The target is the UPF0146 protein Memar_0830 from Methanomicrobiales, with this sequence: MCRYKHIERSIGEYIAARYRRAVEVGVGNNPEAAGLIAAAGALMLCTDIRPGIRHDGLTVVTDDVFEPDLRLYEGADLIYAVRPGVEMVPPLIALADRIDSDLLVYHLGCEIYGDGGEVVDCGPALLHRYRCRRL

The starting design is a 66-residue minibinder: NEFARAEREVVKRAKKIGNPRAERLIEKARQKMRAVYKAGPVSDPETRRKLSILIKKMRGVLLDFQ

Co-folded model of the target and the binder:
């Protein structure tokens, strides 16, 4: 039984309902949200700084959000991260700004960056929207 | 008040799980709750918003470690 099932399901359902070209940064060993989004046809790809991260049915590319290859993210309407280190939030904001996407973050514990942006209540999951794309 | 009740229930659930990381994360959130109580009364809408966020985050910790 996956201990993150309720949280990741809520994140995935929220994103799949509202976005068409989402990218997860820092997917690591927890692809459950990405898998739900991909099943709905709304996931572009995942990235992680670690080489060798692989998940069946998902495109995972090695990339460092602190020095991102912007070509990977072209066309994304959402960047999202699940339980990133708080230090990753500034480069995530910079990335989302450069490609003009939304940014959603699910923090672990009581972590918040800045004033927390817009708080999005997704059932058991509480997301922070730190950037809204221009339309 | 409702936030104090929710906090006690989270602490009870955390002890049942017994994971030291979960307990540390919840204690950090509780310290932040005490600071929020010092900054304003529970009747204040901003105080209520901050407490609600912290309760939700603590519940998220429980889900992560159960």
């Amino acid at each position: 039984m996956c201990r993150y099932k309720h949280i990741e399901r809520s994140i995935g359902e929220y994103i799949a309902a509202r976005y068409r070209r989402a990218v997860e940064v820092g997917v690591g060993n927890n692809p459950e949200a990405a898998g739900l989004i991909a099943a709905a046809g709304a996931l572009m790809l995942c990235t992680d700084i670690r080489p060798g991260i692989r998940h069946d049915g998902l495109t995972v590319v090695t990339d460092d959000v602190f020095e991102p290859d912007l070509r990977l993210y072209e066309g994304a309407d959402l960047i999202y991260a699940v339980r990133p280190g708080v230090e990753m939030v500034p480069p995530l904001i910079a990335l989302a700004d450069r490609i003009d996407s939304d940014l959603l973050v699910y923090h672990l514990g009581c972590e918040i960056y800045g004033d927390g942006g817009e708080v999005v209540d997704c059932g058991p999951a509480l997301l922070h929207r730190y950037r809204c794309r221009r339309l | 008040n409702e936030f104090a009740r929710a906090e006690r229930e989270v602490v009870k659930r955390a002890k049942k799980i017994g994971n030291p990381r979960a307990e540390r994360l919840i204690e950090k959130a509780r310290q932040k709750m005490r600071a929020v109580y010092k900054a304003g009364p529970v009747s204040d809408p901003e105080t209520r918003r901050k407490l609600s966020i912290l309760i939700k985050k603590m519940r998220g910790v429980l889900l992560d470690f159960q």

The site centres on two target loops, one spanning H107 to E111 and the other holding G123 and P124, together with the strand residues D121, L126 and H128. Target I7 and R83 extend it. Helix 3 of the binder makes most of the starting contacts, through I53, K56, K57, L63 and D64, while helix 2 rests L25 against target L108, and A29 and K32 against target C110.

All structures and outcomes here come from computation rather than from an assay. Each design is made from, and compared with, the current lead, which at first is the starting design.

## Design 1: K56A

K56A, in binder helix 3, is predicted to be deleterious. The original lysine forms a salt bridge with target D121, donates a hydrogen bond to the backbone of target G123 and lies against target P124 and L126. Lysine suits such a mixed surface because it carries a charged tip on a long hydrocarbon stem. Alanine has neither the charge nor the reach, which may be why the variant cannot be placed reliably on the target.

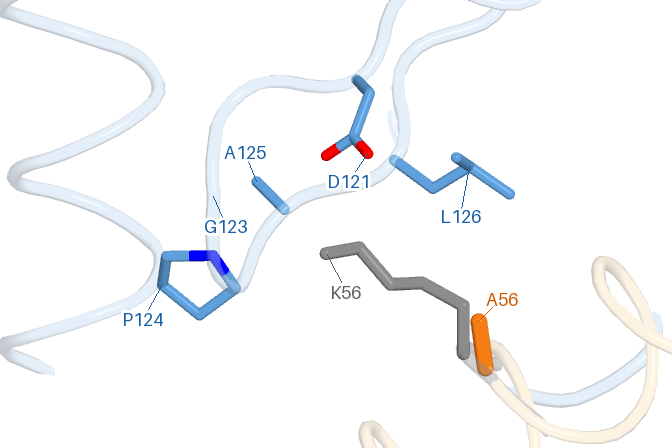
K56A is shown with target D121, G123, P124 and L126, with the old side chain in gray, the new one in orange and target residues in blue. These views use one predicted model apiece and draw its polar contacts as dashes; a bond that most other predictions lack is treated as absent in the text.

## Design 2: K57F

The neighbouring mutation K57F underperforms in silico. Binder K57 rests against target C110 and I112, and hydrogen bonds to target H128 and the backbone of target E111. With phenylalanine, no dependable binding arrangement emerges. An aromatic ring offers nonpolar surface but cannot donate those hydrogen bonds, and it probably fits less easily than a flexible lysine.

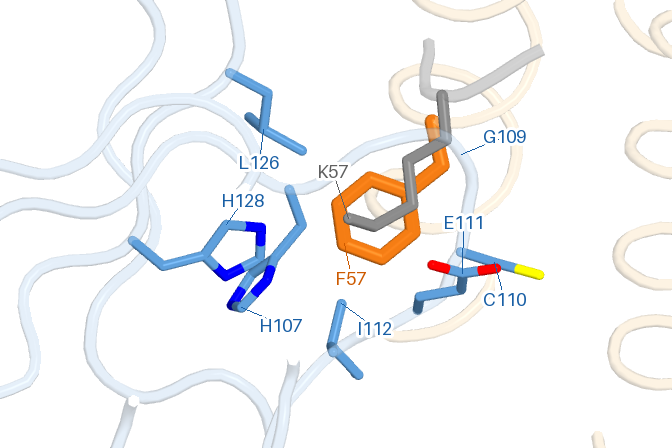
K57F is shown with target C110, E111, I112, L126 and H128.

## Design 3: K56E

Reversing a charge with K56E is predicted to be deleterious. The mutation puts a carboxylate where the binder's lysine paired with target D121, and the modelled complex becomes uncertain. Repulsion between the two acids is a plausible cause. A charged glutamate also cannot take over as the hydrogen bond donor to the backbone of target G123.

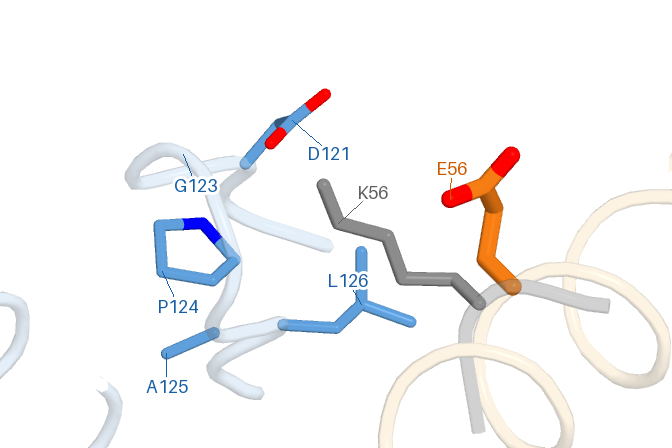
K56E appears beside target D121, G123, P124 and L126.

## Design 4: A14L

A14L, in binder helix 1, is predicted to be neutral. Neither the alanine nor the leucine makes a consistent contact with the target, so the added hydrophobic bulk apparently has nothing to engage across the interface. The mutation is not carried forward.

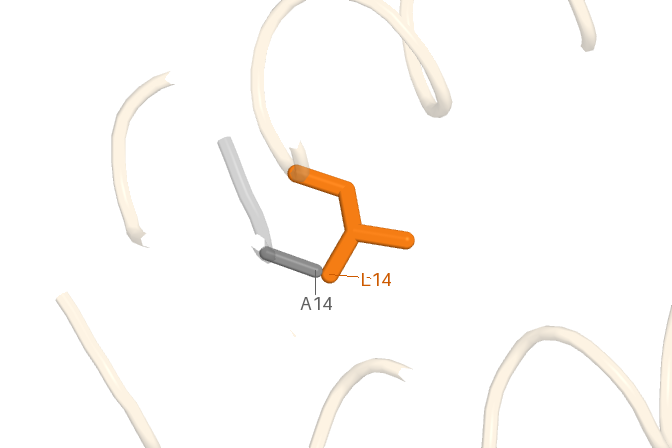
A14L is shown with no target residue near enough to be drawn.

## Design 5: D64R

With D64R, the binder underperforms in silico. D64 sits near the end of helix 3 and forms a salt bridge with target R83. Arginine replaces this complementary pair with two positive charges, and the prediction no longer settles on a trustworthy complex. As with K56E, the likely lesson is that each charge must suit its local partner.

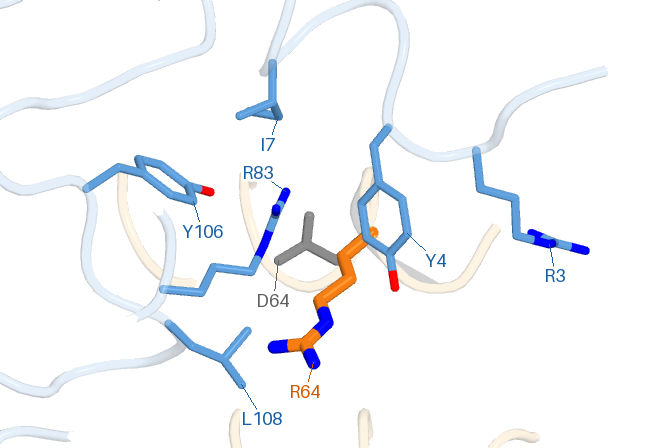
D64R, with the variant laid onto the earlier design's pose, is shown with target I7, R83, Y106 and L108.

## Design 6: A29Q

A29Q, in binder helix 2, is predicted to be deleterious. The alanine's methyl group sits against target C110, whereas the glutamine variant has no reliable placement. A longer, polar side chain may be hard to accommodate where the helix passes so near the target loop. The starting design is still the current lead.

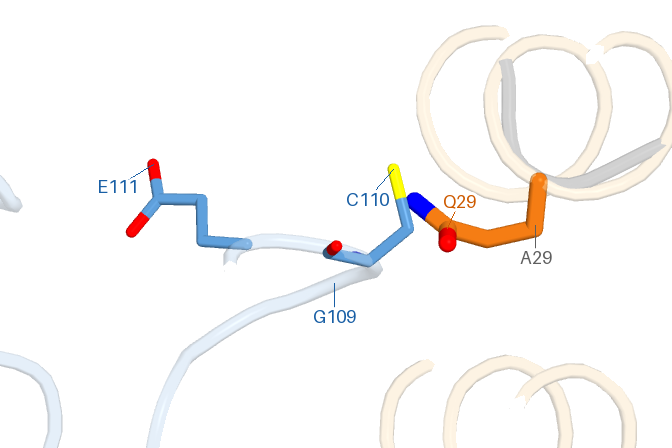
A29Q, overlaid on the earlier design's pose, is shown with target G109, C110 and E111.

## Design 7: G60A

G60A, in binder helix 3, is predicted to be beneficial. The glycine only grazes target Y106, while the alanine also brushes target I7 and P124. These contacts are light, but a methyl group suits such nonpolar neighbours. Alanine also favors a helix more than glycine does, so it may steady the segment that carries most of the interface. This design becomes the current lead.

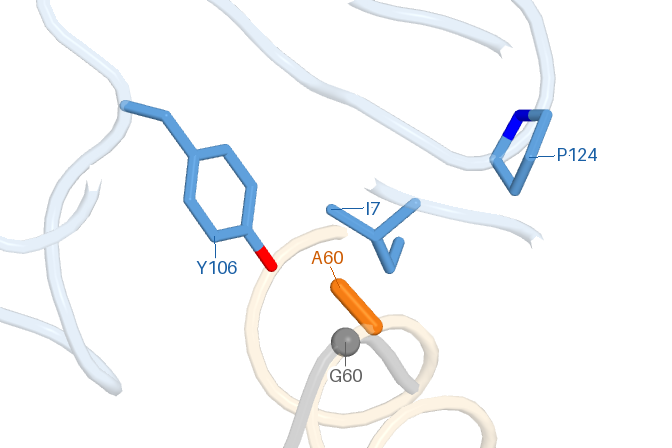
G60A is shown among target I7, Y106 and P124.

## Design 8: V61I

V61I outperforms the current lead in silico by a wide margin. Valine at this helix 3 position scarcely reaches target G109, whereas isoleucine, larger by one carbon, settles against it. Glycine has no side chain, so the target's backbone is open to close approach, and isoleucine plausibly fills the gap.

Elsewhere, binder K56 gains close contact with target D121 and binder K57 loses its contact with target G109, so some of the effect may be indirect. The current lead now carries G60A+V61I.

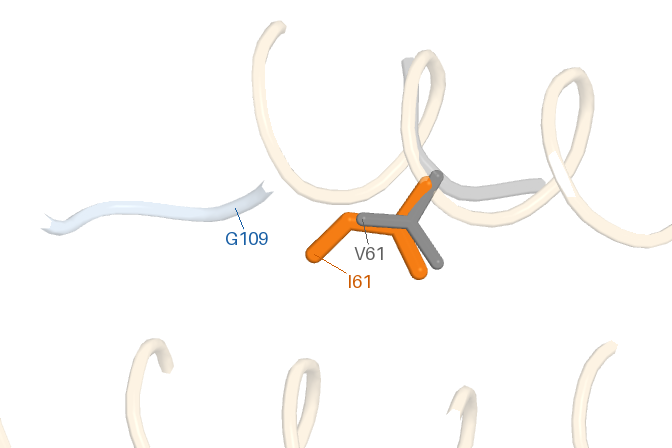
V61I is shown opposite target G109.

## Design 9: K56R

K56R is predicted to be deleterious. Arginine keeps the salt bridge to target D121, the hydrogen bond to the target G123 backbone and the contact with target L126, but it no longer lies against target P124 or nestles as closely against D121. Binder L54 also loses target C110 and binder L63 loses target I7, while binder A29 gains contact with target C110.

Positive charge alone therefore seems insufficient. The broader end of arginine may shift how the helix sits, and the current lead keeps its lysine.

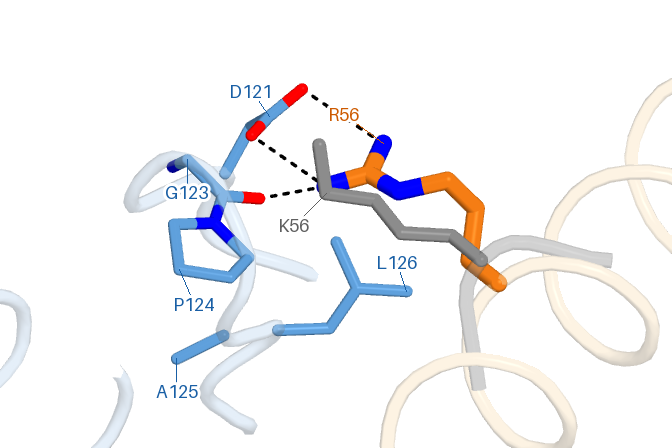
K56R appears with target D121, G123, P124 and L126.

## Design 10: A60G

The reversion A60G underperforms severely in silico. Glycine stays in faint contact with target I7 and Y106 but loses target P124. New contacts from binder A29 to target C110 and from binder K57 to target I112 do not compensate. So small a loss of contact hardly explains so large an effect, which leaves helix stability as a possible contributor. The comparison shows that A60 still matters with I61 present.

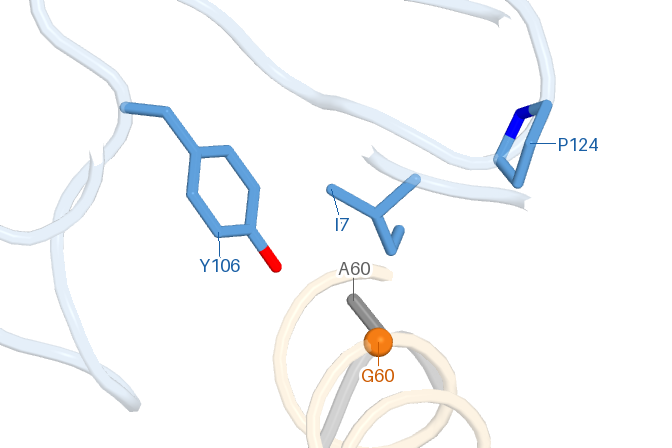
A60G is shown with target I7, Y106 and P124.

## Design 11: K57V

K57V is predicted to be strongly deleterious. In the current lead, binder K57 lies along target C110 and L126 and hydrogen bonds to target H128. Valine trades all of this for contact with target G109, and binder L54 loses target C110 as well. The short, branched side chain seems to lack both the reach and the polar tip that this position uses.

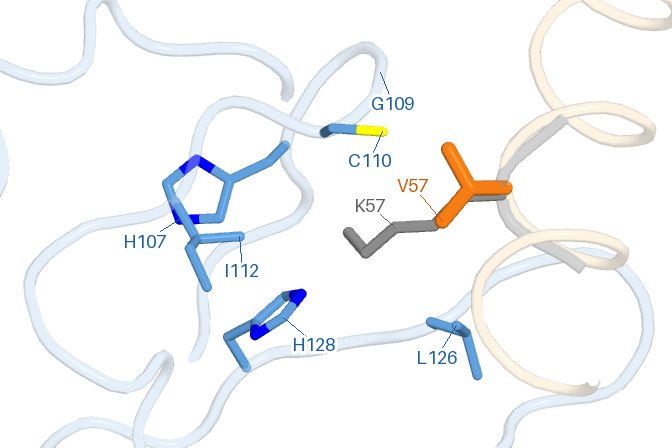
K57V is shown with target G109, C110, L126 and H128.

## Design 12: L63Y

L63Y, late in binder helix 3, falls far short of the current lead in silico. Leucine makes an aliphatic contact with target I7, and with tyrosine the binder's position becomes uncertain. The larger, rigid ring and its hydroxyl may not fit this spot, though there are no dependable new contacts to confirm that.

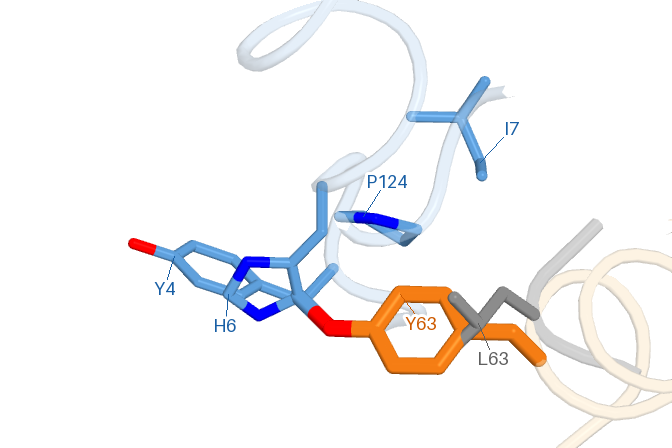
L63Y appears beside target Y4, H6, I7 and P124.

## Design 13: K57I

K57I also underperforms heavily in silico. Isoleucine meets target G109 and, unlike valine, retains target C110. However, the contact with target L126 and the hydrogen bond to target H128 are gone, and binder L54 again parts from target C110. Nonpolar contact with the loop does not appear to replace what lysine reaches on the strand.

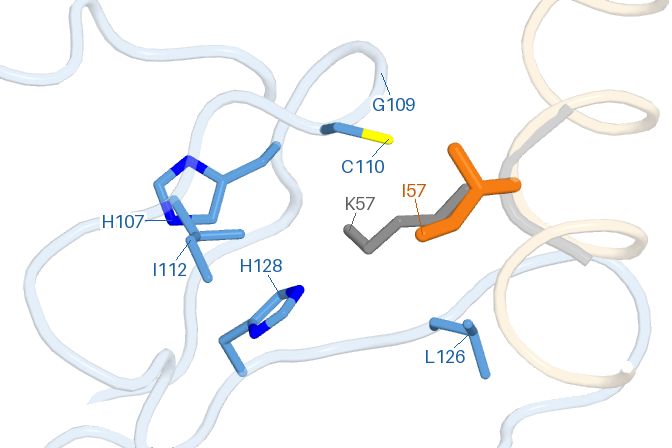
K57I is shown with target G109, C110, L126 and H128.

## Design 14: I61A

I61A is predicted to be highly deleterious. It trims away the side chain that covers target G109, and the binder no longer docks convincingly. Together with V61I, this suggests that position 61 needs enough hydrophobic bulk to reach the target backbone, since isoleucine is preferred to both smaller residues.

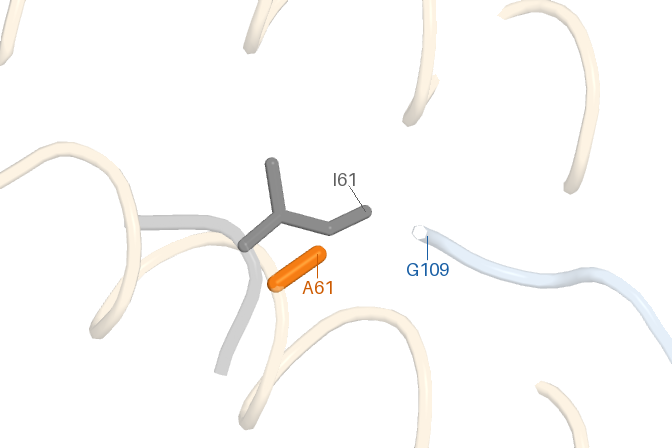
I61A is shown opposite target G109.

## Design 15: L54R

With L54R, the design underperforms in silico by a large margin. In the current lead, this helix 3 leucine rests on target C110, a good match for cysteine's largely nonpolar side chain. The arginine variant yields no reliable complex. Bringing a bulky, well-hydrated charge into that contact is probably costly.

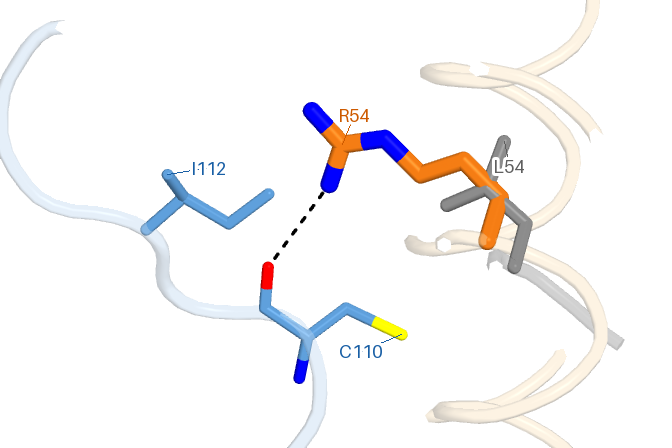
L54R appears with target C110 and I112.

## Design 16: K57S

K57S is predicted to be strongly deleterious. Serine only skims target G109, C110 and L126, and the hydrogen bond to target H128 disappears. Binder K32 gains a hydrogen bond to the backbone of target C110, but this does not rescue the design. Aromatic, branched and small polar replacements have all fared worse than K57, suggesting that the position needs length, flexibility and a donor tip together.

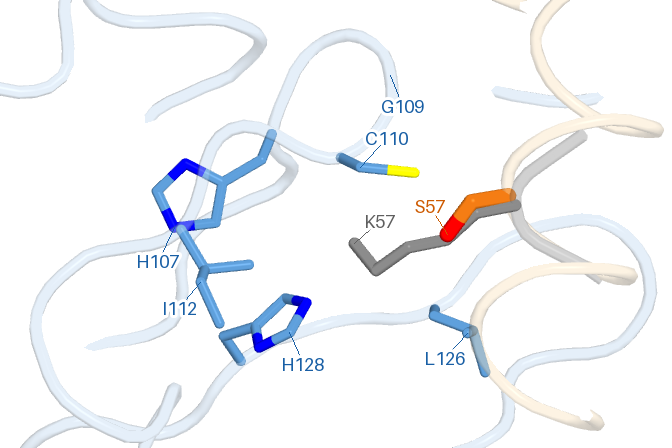
K57S is shown with target G109, C110, L126 and H128.

## Design 17: A29G

A29G, in binder helix 2, is predicted to be strongly beneficial. In the current lead the alanine has only a glancing contact with target C110, and so does the glycine, so the local contacts do not explain the result. Elsewhere, binder K57 regains its hydrogen bond to the backbone of target E111. The gain comes even though binder K56 sits less snugly against target D121, binder L63 leaves target I7, and binder D64 approaches the like charge of target E8.

Removing the methyl group may let the binder settle differently against the target loop. Limited room here would also fit the result for A29Q. The mutation is kept.

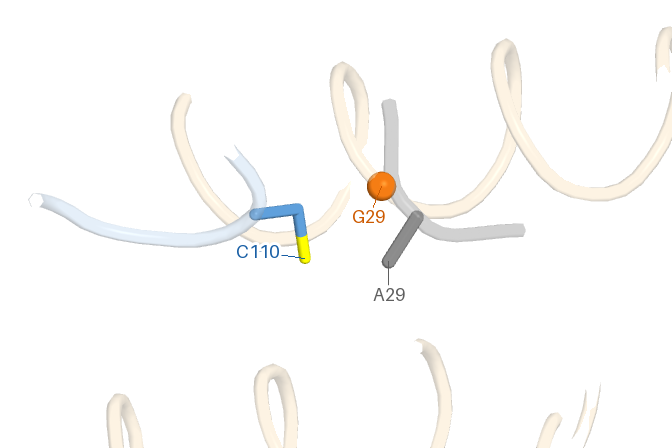
A29G is shown beside target C110.

## What the predictions favor

The best design overall carries G60A+V61I+A29G and far outperforms the starting design in silico, with a confidently predicted interface. Its sequence is: NEFARAEREVVKRAKKIGNPRAERLIEKGRQKMRAVYKAGPVSDPETRRKLSILIKKMRAILLDFQ

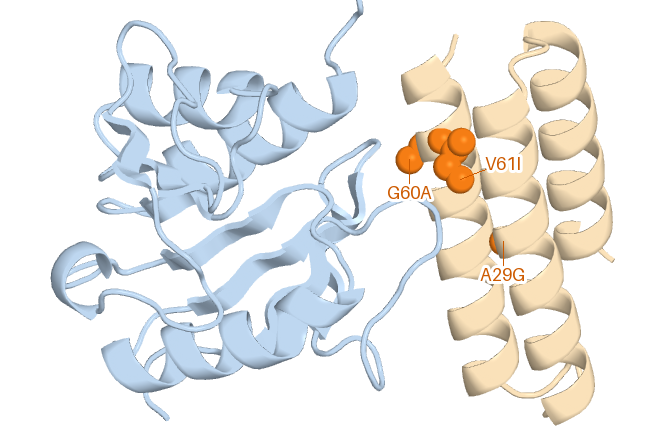
The whole final complex is shown with the target in pale blue, the binder in pale orange and the changes G60A+V61I+A29G as orange spheres.

The predictions favor a binder whose helix 3 carries the interface, with lysine at both 56 and 57. Binder K56 pairs with target D121, bonds to the target G123 backbone and lies over target P124 and L126. Binder K57 rests on target C110 and bonds to target H128 and the target E111 backbone. An acidic residue at binder position 64 complements target R83.

Around these polar contacts, the modelled interface uses aliphatic side chains: binder I53 on target L126, binder L54 on target C110, binder I61 on target G109 and binder L63 on target P124. From helix 2, binder K32 also leans on target C110, although neither it nor I53 is tested by mutation. Small differences in size matter, with isoleucine favored at 61, alanine at 60 and glycine at 29.

The predictions disfavor every tested replacement of K56 or K57, even arginine at 56, along with arginine at 54 or 64, tyrosine at 63, glutamine at 29, glycine at 60 and a smaller side chain at 61.